Biochemist: The target is VirB1, a type IV secretion system protein from Gammaproteobacteria: MLLQAAILSLAQQCAPDVAPHTMASLVVSESSGNPFAIGVVGMDLIDQPKTKEEAVAMAKTLMAQGARISGGLGQVYMGNWEKLGLTVDTVFEPCPNLTASSKVLGNCYERASAQMGEGQAALTAAFSCYYSNNFTRGFEKEGENKPSYLMMIASNSEKLKGVPEIQFKPSDIKEVDPAKKETAAPAEPAKALEELKEVKKEKESEPDDSMSWDVLGDFH

The starting design is a 64-residue minibinder: QRSEEEAETIALMDVALNKLKNDPGDRATRREIRRLIRLARRKGWFDLLRKFLRELRRIIRAAQ

A model of the two together, with the target as the first chain:
Amino acid sequence: MLLQAAILSLAQQCAPDVAPHTMASLVVSESSGNPFAIGVVGMDLIDQPKTKEEAVAMAKTLMAQGARISGGLGQVYMGNWEKLGLTVDTVFEPCPNLTASSKVLGNCYERASAQMGEGQAALTAAFSCYYSNNFTRGFEKEGENKPSYLMMIASNSEKLKGVPEIQFKPSDIKEVDPAKKETAAPAEPAKALEELKEVKKEKESEPDDSMSWDVLGDFH
Amino acid sequence: QRSEEEAETIALMDVALNKLKNDPGDRATRREIRRLIRLARRKGWFDLLRKFLRELRRIIRAAQ
Repeated sequence: MLLQAAILSLAQQCAPDVAPHTMASLVVSESSGNPFAIGVVGMDLIDQPKTKEEAVAMAKTLMAQGARISGGLGQVYMGNWEKLGLTVDTVFEPCPNLTASSKVLGNCYERASAQMGEGQAALTAAFSCYYSNNFTRGFEKEGENKPSYLMMIASNSEKLKGVPEIQFKPSDIKEVDPAKKETAAPAEPAKALEELKEVKKEKESEPDDSMSWDVLGDFH
Repeated sequence: QRSEEEAETIALMDVALNKLKNDPGDRATRREIRRLIRLARRKGWFDLLRKFLRELRRIIRAAQ
């Protein structure tokens, strides 16, 4: 998965017509920053690809089986690849995917703006259009405990805010002369320095045959 | 890093799981599932096999 800074840098480079924070919010919401992510209509994958080669092999196999897929950072739907200049190979490349994603969002924004004027209302409608090719579906909750697409975009946009830009000036700094320290002991920072135990993958023996292949009941 | 063959097998497993959900009695799907189990076992892909069997059990329980 790509770090936030890498996503913002790629957005600036590959999608200059869309604000980098807007593109990063889209990418986090669609793929969690995984350039190799595959979404399948009506299915959850048991595992996601971890390399481009894996993603291409999985995508080709899924498509040959008649599955409808979306690929890469922006989860670009396969039906749009040819129009956007994408292939099953380039859709899992960060920059071609972001360029294509920005064209889809830009087209959606132009259509929304034509109907309701430029601004944030048009942008929320544009995200709904990106998600569902209409201005309304993206506002519908996905289930009892599943937020709408627009709520996901908004929530991820807030989470992408990092350390704020420096706005303080030299005149805002109250310096302390170490030769004039007061008598009160200062509060120490929290000392929660912990080395995280790495998650180990266990090497497992072959699964129990009585559970593994007879779950269908074909041999008993 | 997973091989291309393992990646293809993951995709075939997912398709088979989806087909099984829609038609638990389909003999062609059951044969493909058995083939995929044997392949993963022969190749030593035990983490993949465990995940596949977990999803199979979930589907079978939901169909009962």

Where do they meet?

Structural biologist: The binder's first helix lies along a target loop, Gly42 to Lys50, and the following helix, which presents Glu54, Ala57, Met58, Thr61, Leu62 and Gln65. The binder's third helix also reaches that loop, and its second and third helices meet the target's C-terminal tail. All structures and outcomes here come from computation, not measurement.

Biochemist: Rate Ala7Met in the binder's first helix: helps, hurts or neutral?

Structural biologist: It helps predicted binding greatly. Alanine touches only the target's Glu54, while methionine also reaches Pro49 and Met58. The long, flexible side chain probably fills nonpolar space between the target's loop and helix. This variant becomes the parent sequence, the baseline for further edits.

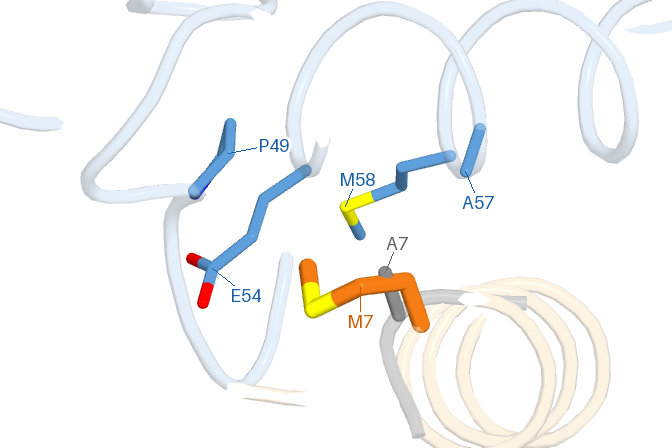
Ala7Met beside the target's Pro49, Glu54, Ala57 and Met58, with the old side chain gray, the new one orange and target residues blue. Throughout, dashed lines are the polar contacts of just the one model drawn; the text goes by what most predictions agree on, which may be fewer bonds.

Biochemist: True or false: Lys51Asn, in the third helix, would boost affinity.

Structural biologist: False; predicted affinity falls sharply. Lysine forms a salt bridge with the target's Asp47, whereas the short, neutral asparagine only grazes Ile46. The binder's Arg2 also loses its bonds to Glu54 and the Gln48 backbone, so the charge pair may steady the wider site. Lys51 stays.

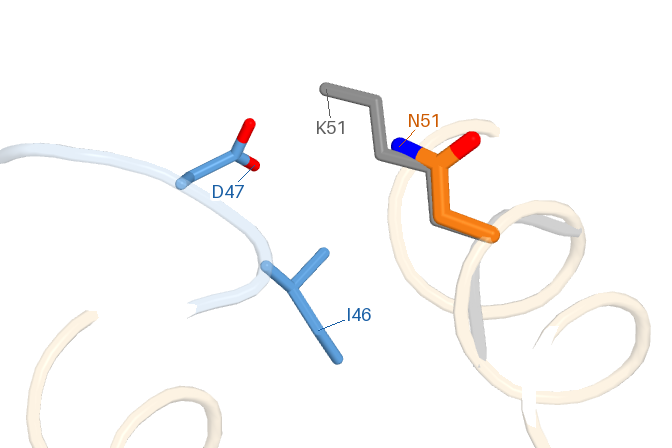
Lys51Asn near the target's Ile46 and Asp47, with the old binder laid onto the new pose.

Biochemist: Does Leu48Gly, in the same helix, improve affinity?

Structural biologist: Yes, predicted affinity improves. Both residues scarcely reach the target's Ile46, so the effect looks indirect. The binder's Lys51 now rests against Ile46 and Asp47, and its Arg50 hydrogen-bonds to the target's Ser205 backbone. Removing bulk may let the helix settle closer. Gly48 joins the parent sequence.

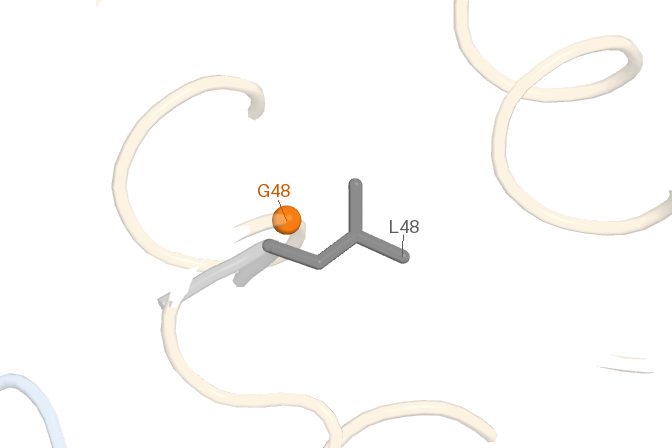
Leu48Gly, with the old binder laid onto the new pose and no target residue near enough to draw.

Biochemist: Say we put Asp14Leu into the first helix. Gain, loss or no real change?

Structural biologist: No real change is predicted. Aspartate touches the target's Leu45 and hydrogen-bonds to the Ile46 backbone. Leucine keeps Leu45 and adds Met43 but gives up the bond, perhaps an even trade. The parent sequence keeps aspartate.

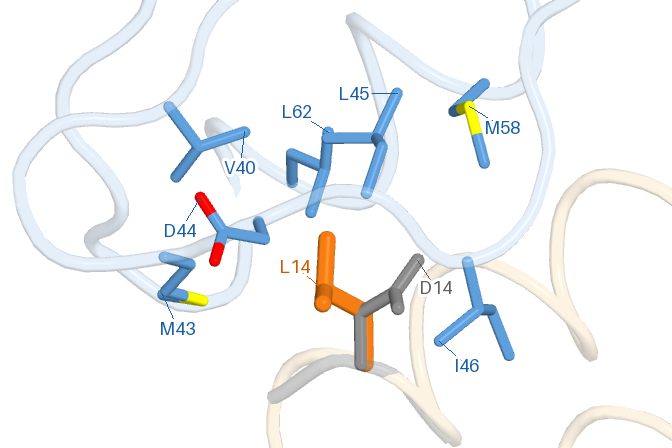
Asp14Leu among target residues including Met43, Leu45 and Ile46.

Biochemist: Tell me plainly whether Arg2Met + Glu8Asp helps or harms.

Structural biologist: It harms predicted binding severely. In the parent sequence, Arg2, just ahead of the first helix, forms salt bridges with the target's Asp47 and Glu54 and hydrogen-bonds to the Gln48 backbone, while Glu8 lies against Thr61. The variant cannot be placed reliably, so its contacts are unknown. Losing the positive charge is a plausible cause, but the edits cannot be separated. Neither is kept.

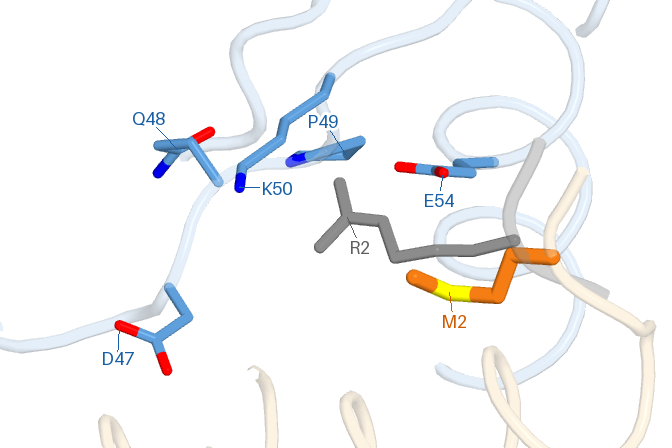
Arg2Met with the target's Asp47, Gln48, Pro49, Lys50 and Glu54.

Biochemist: How would you rate Ile60Glu, in the third helix?

Structural biologist: Neutral, by prediction. Isoleucine touches Trp213 and Phe219 in the target's tail, and glutamate retains only Trp213. Tolerating a charge here suggests that this nonpolar contact contributes little. The parent sequence stands.

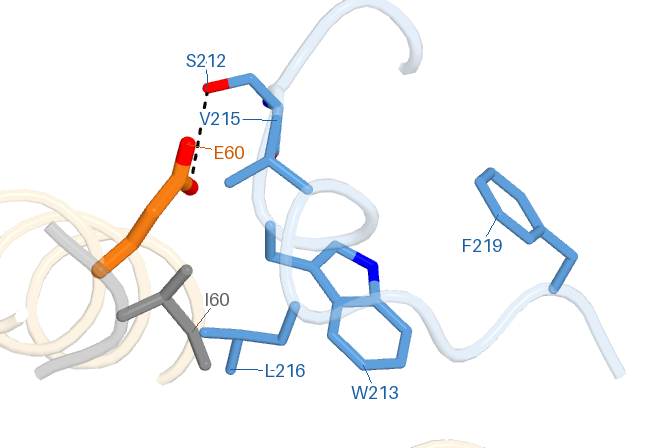
Ile60Glu near target residues including Trp213, Val215 and Phe219.

Biochemist: True or false: Arg30Met, in the second helix, would raise affinity.

Structural biologist: False; predicted affinity stays level. Arginine pairs with the target's Asp218 and touches Phe219, while methionine meets Leu216 instead. The binder's Arg34 takes over the salt bridge, which may compensate. Arg30 remains.

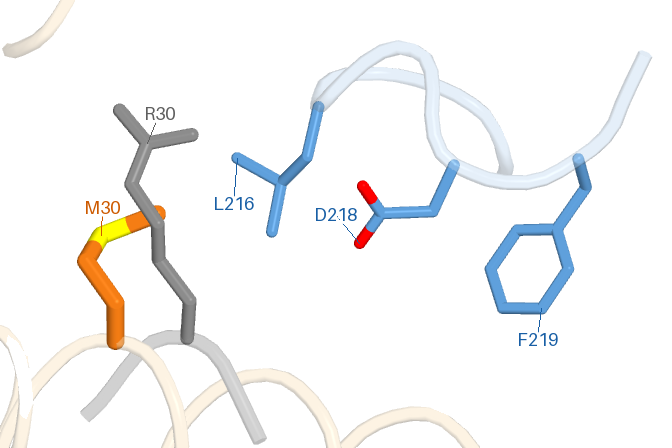
Arg30Met with the target's Leu216, Asp218 and Phe219.

Biochemist: Is affinity any better with Arg57Val, in the third helix?

Structural biologist: No, predicted affinity is steady. Arginine leans on the target's Trp213, and the shorter valine just brushes Val215. Other tail contacts vanish too, including the salt bridge from the binder's Arg30, again suggesting that the tail matters little. The edit is left out.

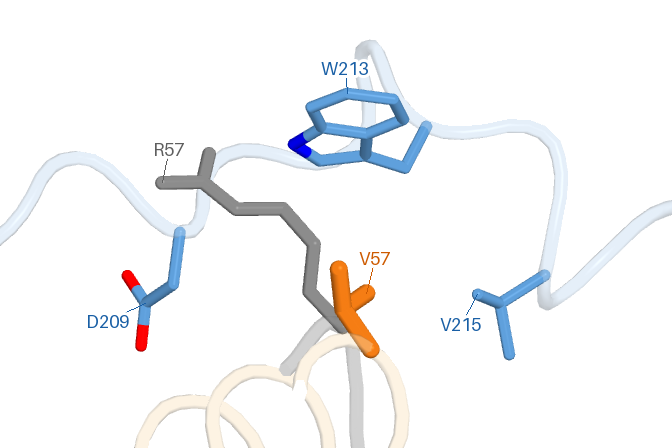
Arg57Val with the target's Asp209, Trp213 and Val215.

Biochemist: Suppose the first helix carries Leu12Val. Gain, loss or no real change?

Structural biologist: A predicted loss. Leucine sits against Thr61 and Gln65 on the target's helix, and valine hardly reaches either. Both are nonpolar, so the shorter reach is the likely problem, perhaps with valine's poorer fit in helices. Leu12 stays.

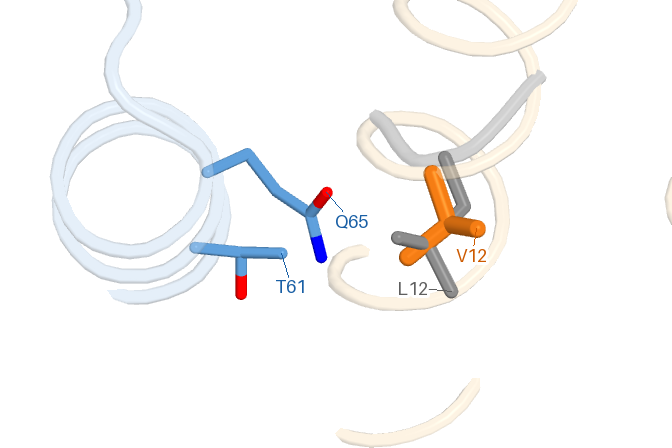
Leu12Val facing the target's Thr61 and Gln65.

Biochemist: Does Arg2Tyr help or harm?

Structural biologist: It harms predicted binding badly. Tyrosine hydrogen-bonds to the target's Asp47 and still touches Glu54, with the hydrogen bond from its own backbone intact. But both salt bridges and the bond to Gln48 are gone. This single edit suggests that the two acids want a positive partner, which a neutral hydroxyl cannot replace. Arg2 is retained.

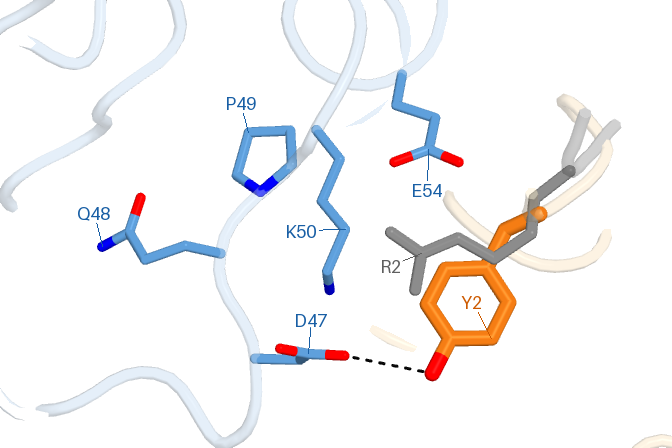
Arg2Tyr with the target's Asp47, Gln48, Pro49, Lys50 and Glu54.

Biochemist: Rate Arg30Lys: helps, hurts or neutral?

Structural biologist: Neutral in the prediction. Lysine keeps the contact with the target's Phe219 but loses the salt bridge to Asp218. Since methionine is also tolerated, that particular bridge appears dispensable. The parent sequence is unchanged.

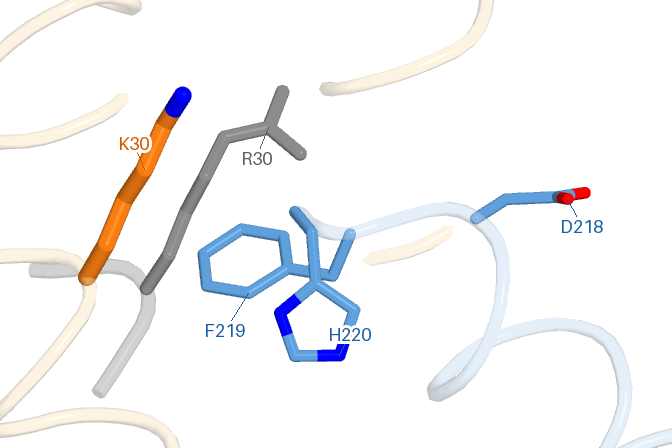
Arg30Lys with the target's Asp218, Phe219 and His220.

Biochemist: True or false: Gly48Val would strengthen binding.

Structural biologist: False; predicted affinity goes down. Valine, like glycine, makes only marginal contact with the target's Ile46, yet the binder's Arg2 loses its bonds to Glu54 and Gln48. Leucine and valine both trail glycine, so bulk here may shift the pose, though the local contacts don't show how. Gly48 stays.

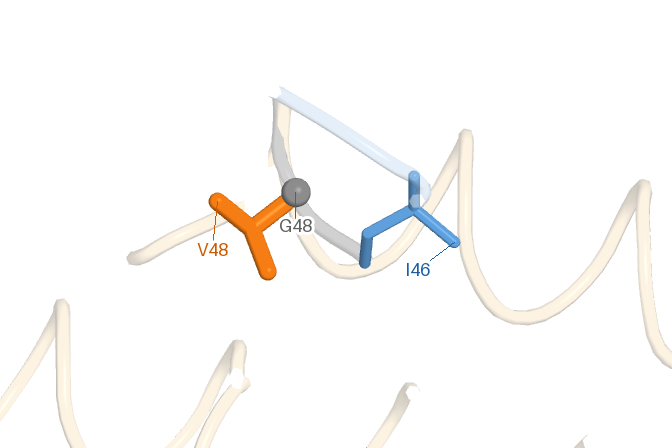
Gly48Val near the target's Ile46.

Biochemist: Would Asp14Ser + Asn18Tyr, both in the first helix, improve affinity?

Structural biologist: Yes, predicted affinity rises. Serine preserves aspartate's contact with the target's Leu45 and its hydrogen bond to the Ile46 backbone. Tyrosine extends asparagine's contact with Met43 to Gly42, and the binder's Val15 now meets Met43 too. The ring may cover the loop better, or shedding a negative charge may suit a loop carrying Asp44 and Asp47. Neither edit is isolated, and both enter the parent sequence.

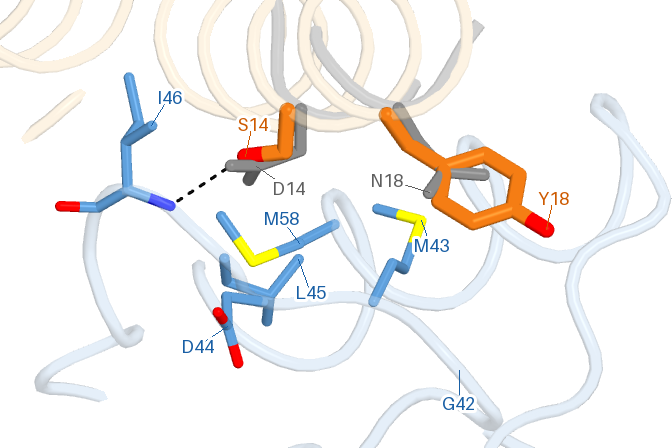
Asp14Ser + Asn18Tyr along the target's Gly42 to Ile46, with Met58.

Biochemist: Say we introduce Glu4Gln + Glu8Arg, early in that helix. Gain, loss or no real change?

Structural biologist: No real predicted change. Binder position 4 still touches the target's Ala57, and position 8 still touches Thr61. Those partners are uncharged, which may explain the indifference to charge. Both glutamates remain.

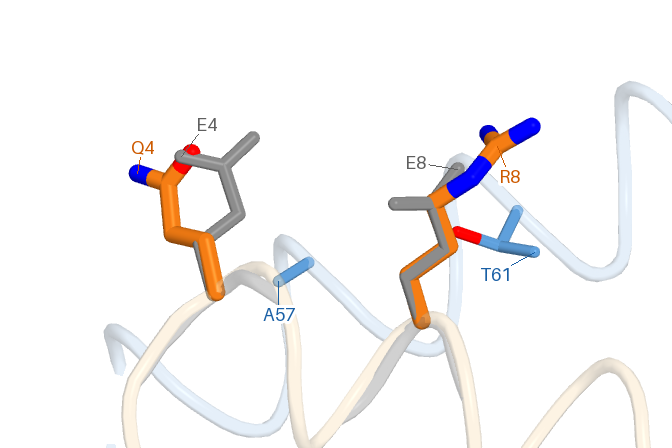
Glu4Gln + Glu8Arg by the target's Ala57 and Thr61, with the old binder laid onto the new pose.

Biochemist: Tell me whether Leu17Met, further along that helix, helps or harms.

Structural biologist: Neither, really, as predicted. Leucine only skims the target's Ile46, and methionine makes fuller contact. The binder's Ile10 and Met13 already touch that residue, so more cover may add little. The parent sequence keeps leucine.

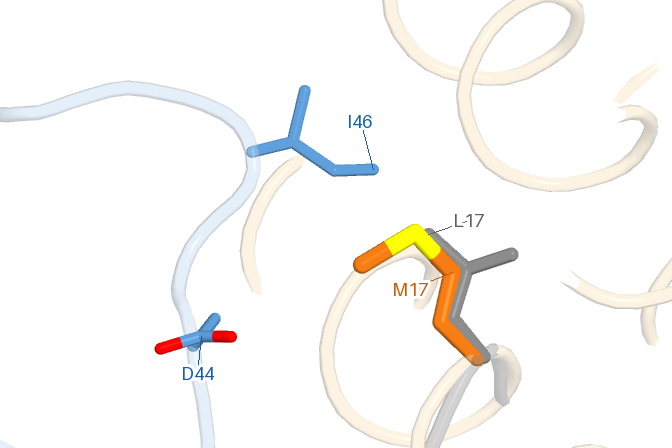
Leu17Met near the target's Asp44 and Ile46, with the old binder laid onto the new pose.

Biochemist: And your rating for Ile10Val, also in the first helix?

Structural biologist: Predicted to be neutral. Isoleucine touches the target's Ile46 and Met58, and valine, one carbon smaller, keeps only Ile46. The binder's Met7 also contacts Met58, which may soften the loss. Ile10 stays.

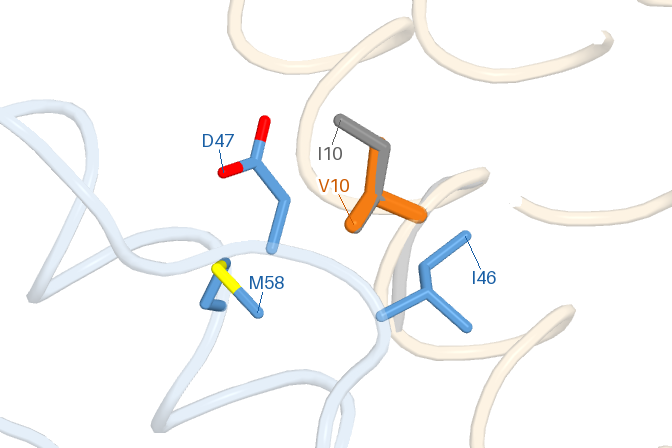
Ile10Val with the target's Ile46, Asp47 and Met58, the old binder laid onto the new pose.

Biochemist: Which design comes out best?

Structural biologist: The one carrying Ala7Met + Asp14Ser + Asn18Tyr + Leu48Gly. It is predicted to bind far better than the start, with a confidently modelled interface: QRSEEEMETIALMSVALYKLKNDPGDRATRREIRRLIRLARRKGWFDGLRKFLRELRRIIRAAQ

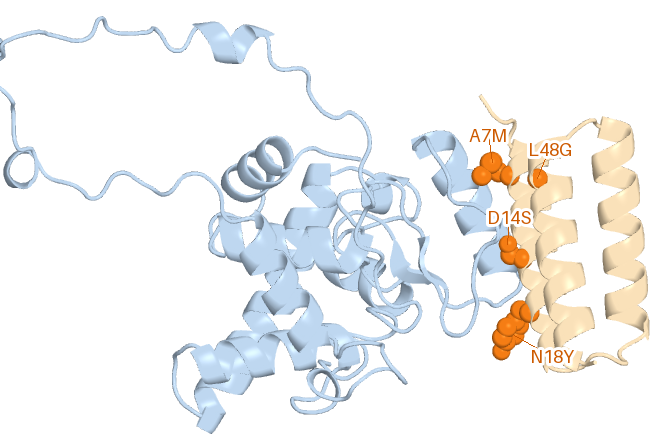
The final complex, with the target pale blue, the binder pale orange and side chains that differ from the start as orange spheres.

Biochemist: So what does this target want from a binder?

Structural biologist: The predictions favor a helix laid along the target's stretch from Gly42 to Gln65, supported by positive charges: binder Arg2 for the target's Asp47 and Glu54, and binder Lys51 for that same aspartate. They favor nonpolar side chains with enough reach, methionine at binder position 7 for Pro49 and Met58, and leucine at 12 for Thr61 and Gln65. Serine at 14 with tyrosine at 18 suits the target's loop as a pair, and glycine does best of the residues tried at 48.

They argue against neutralizing positions 2 or 51, shortening 7 or 12, and adding bulk at 48. Edits facing the target's tail make little predicted difference, and the final modelled interface does without it.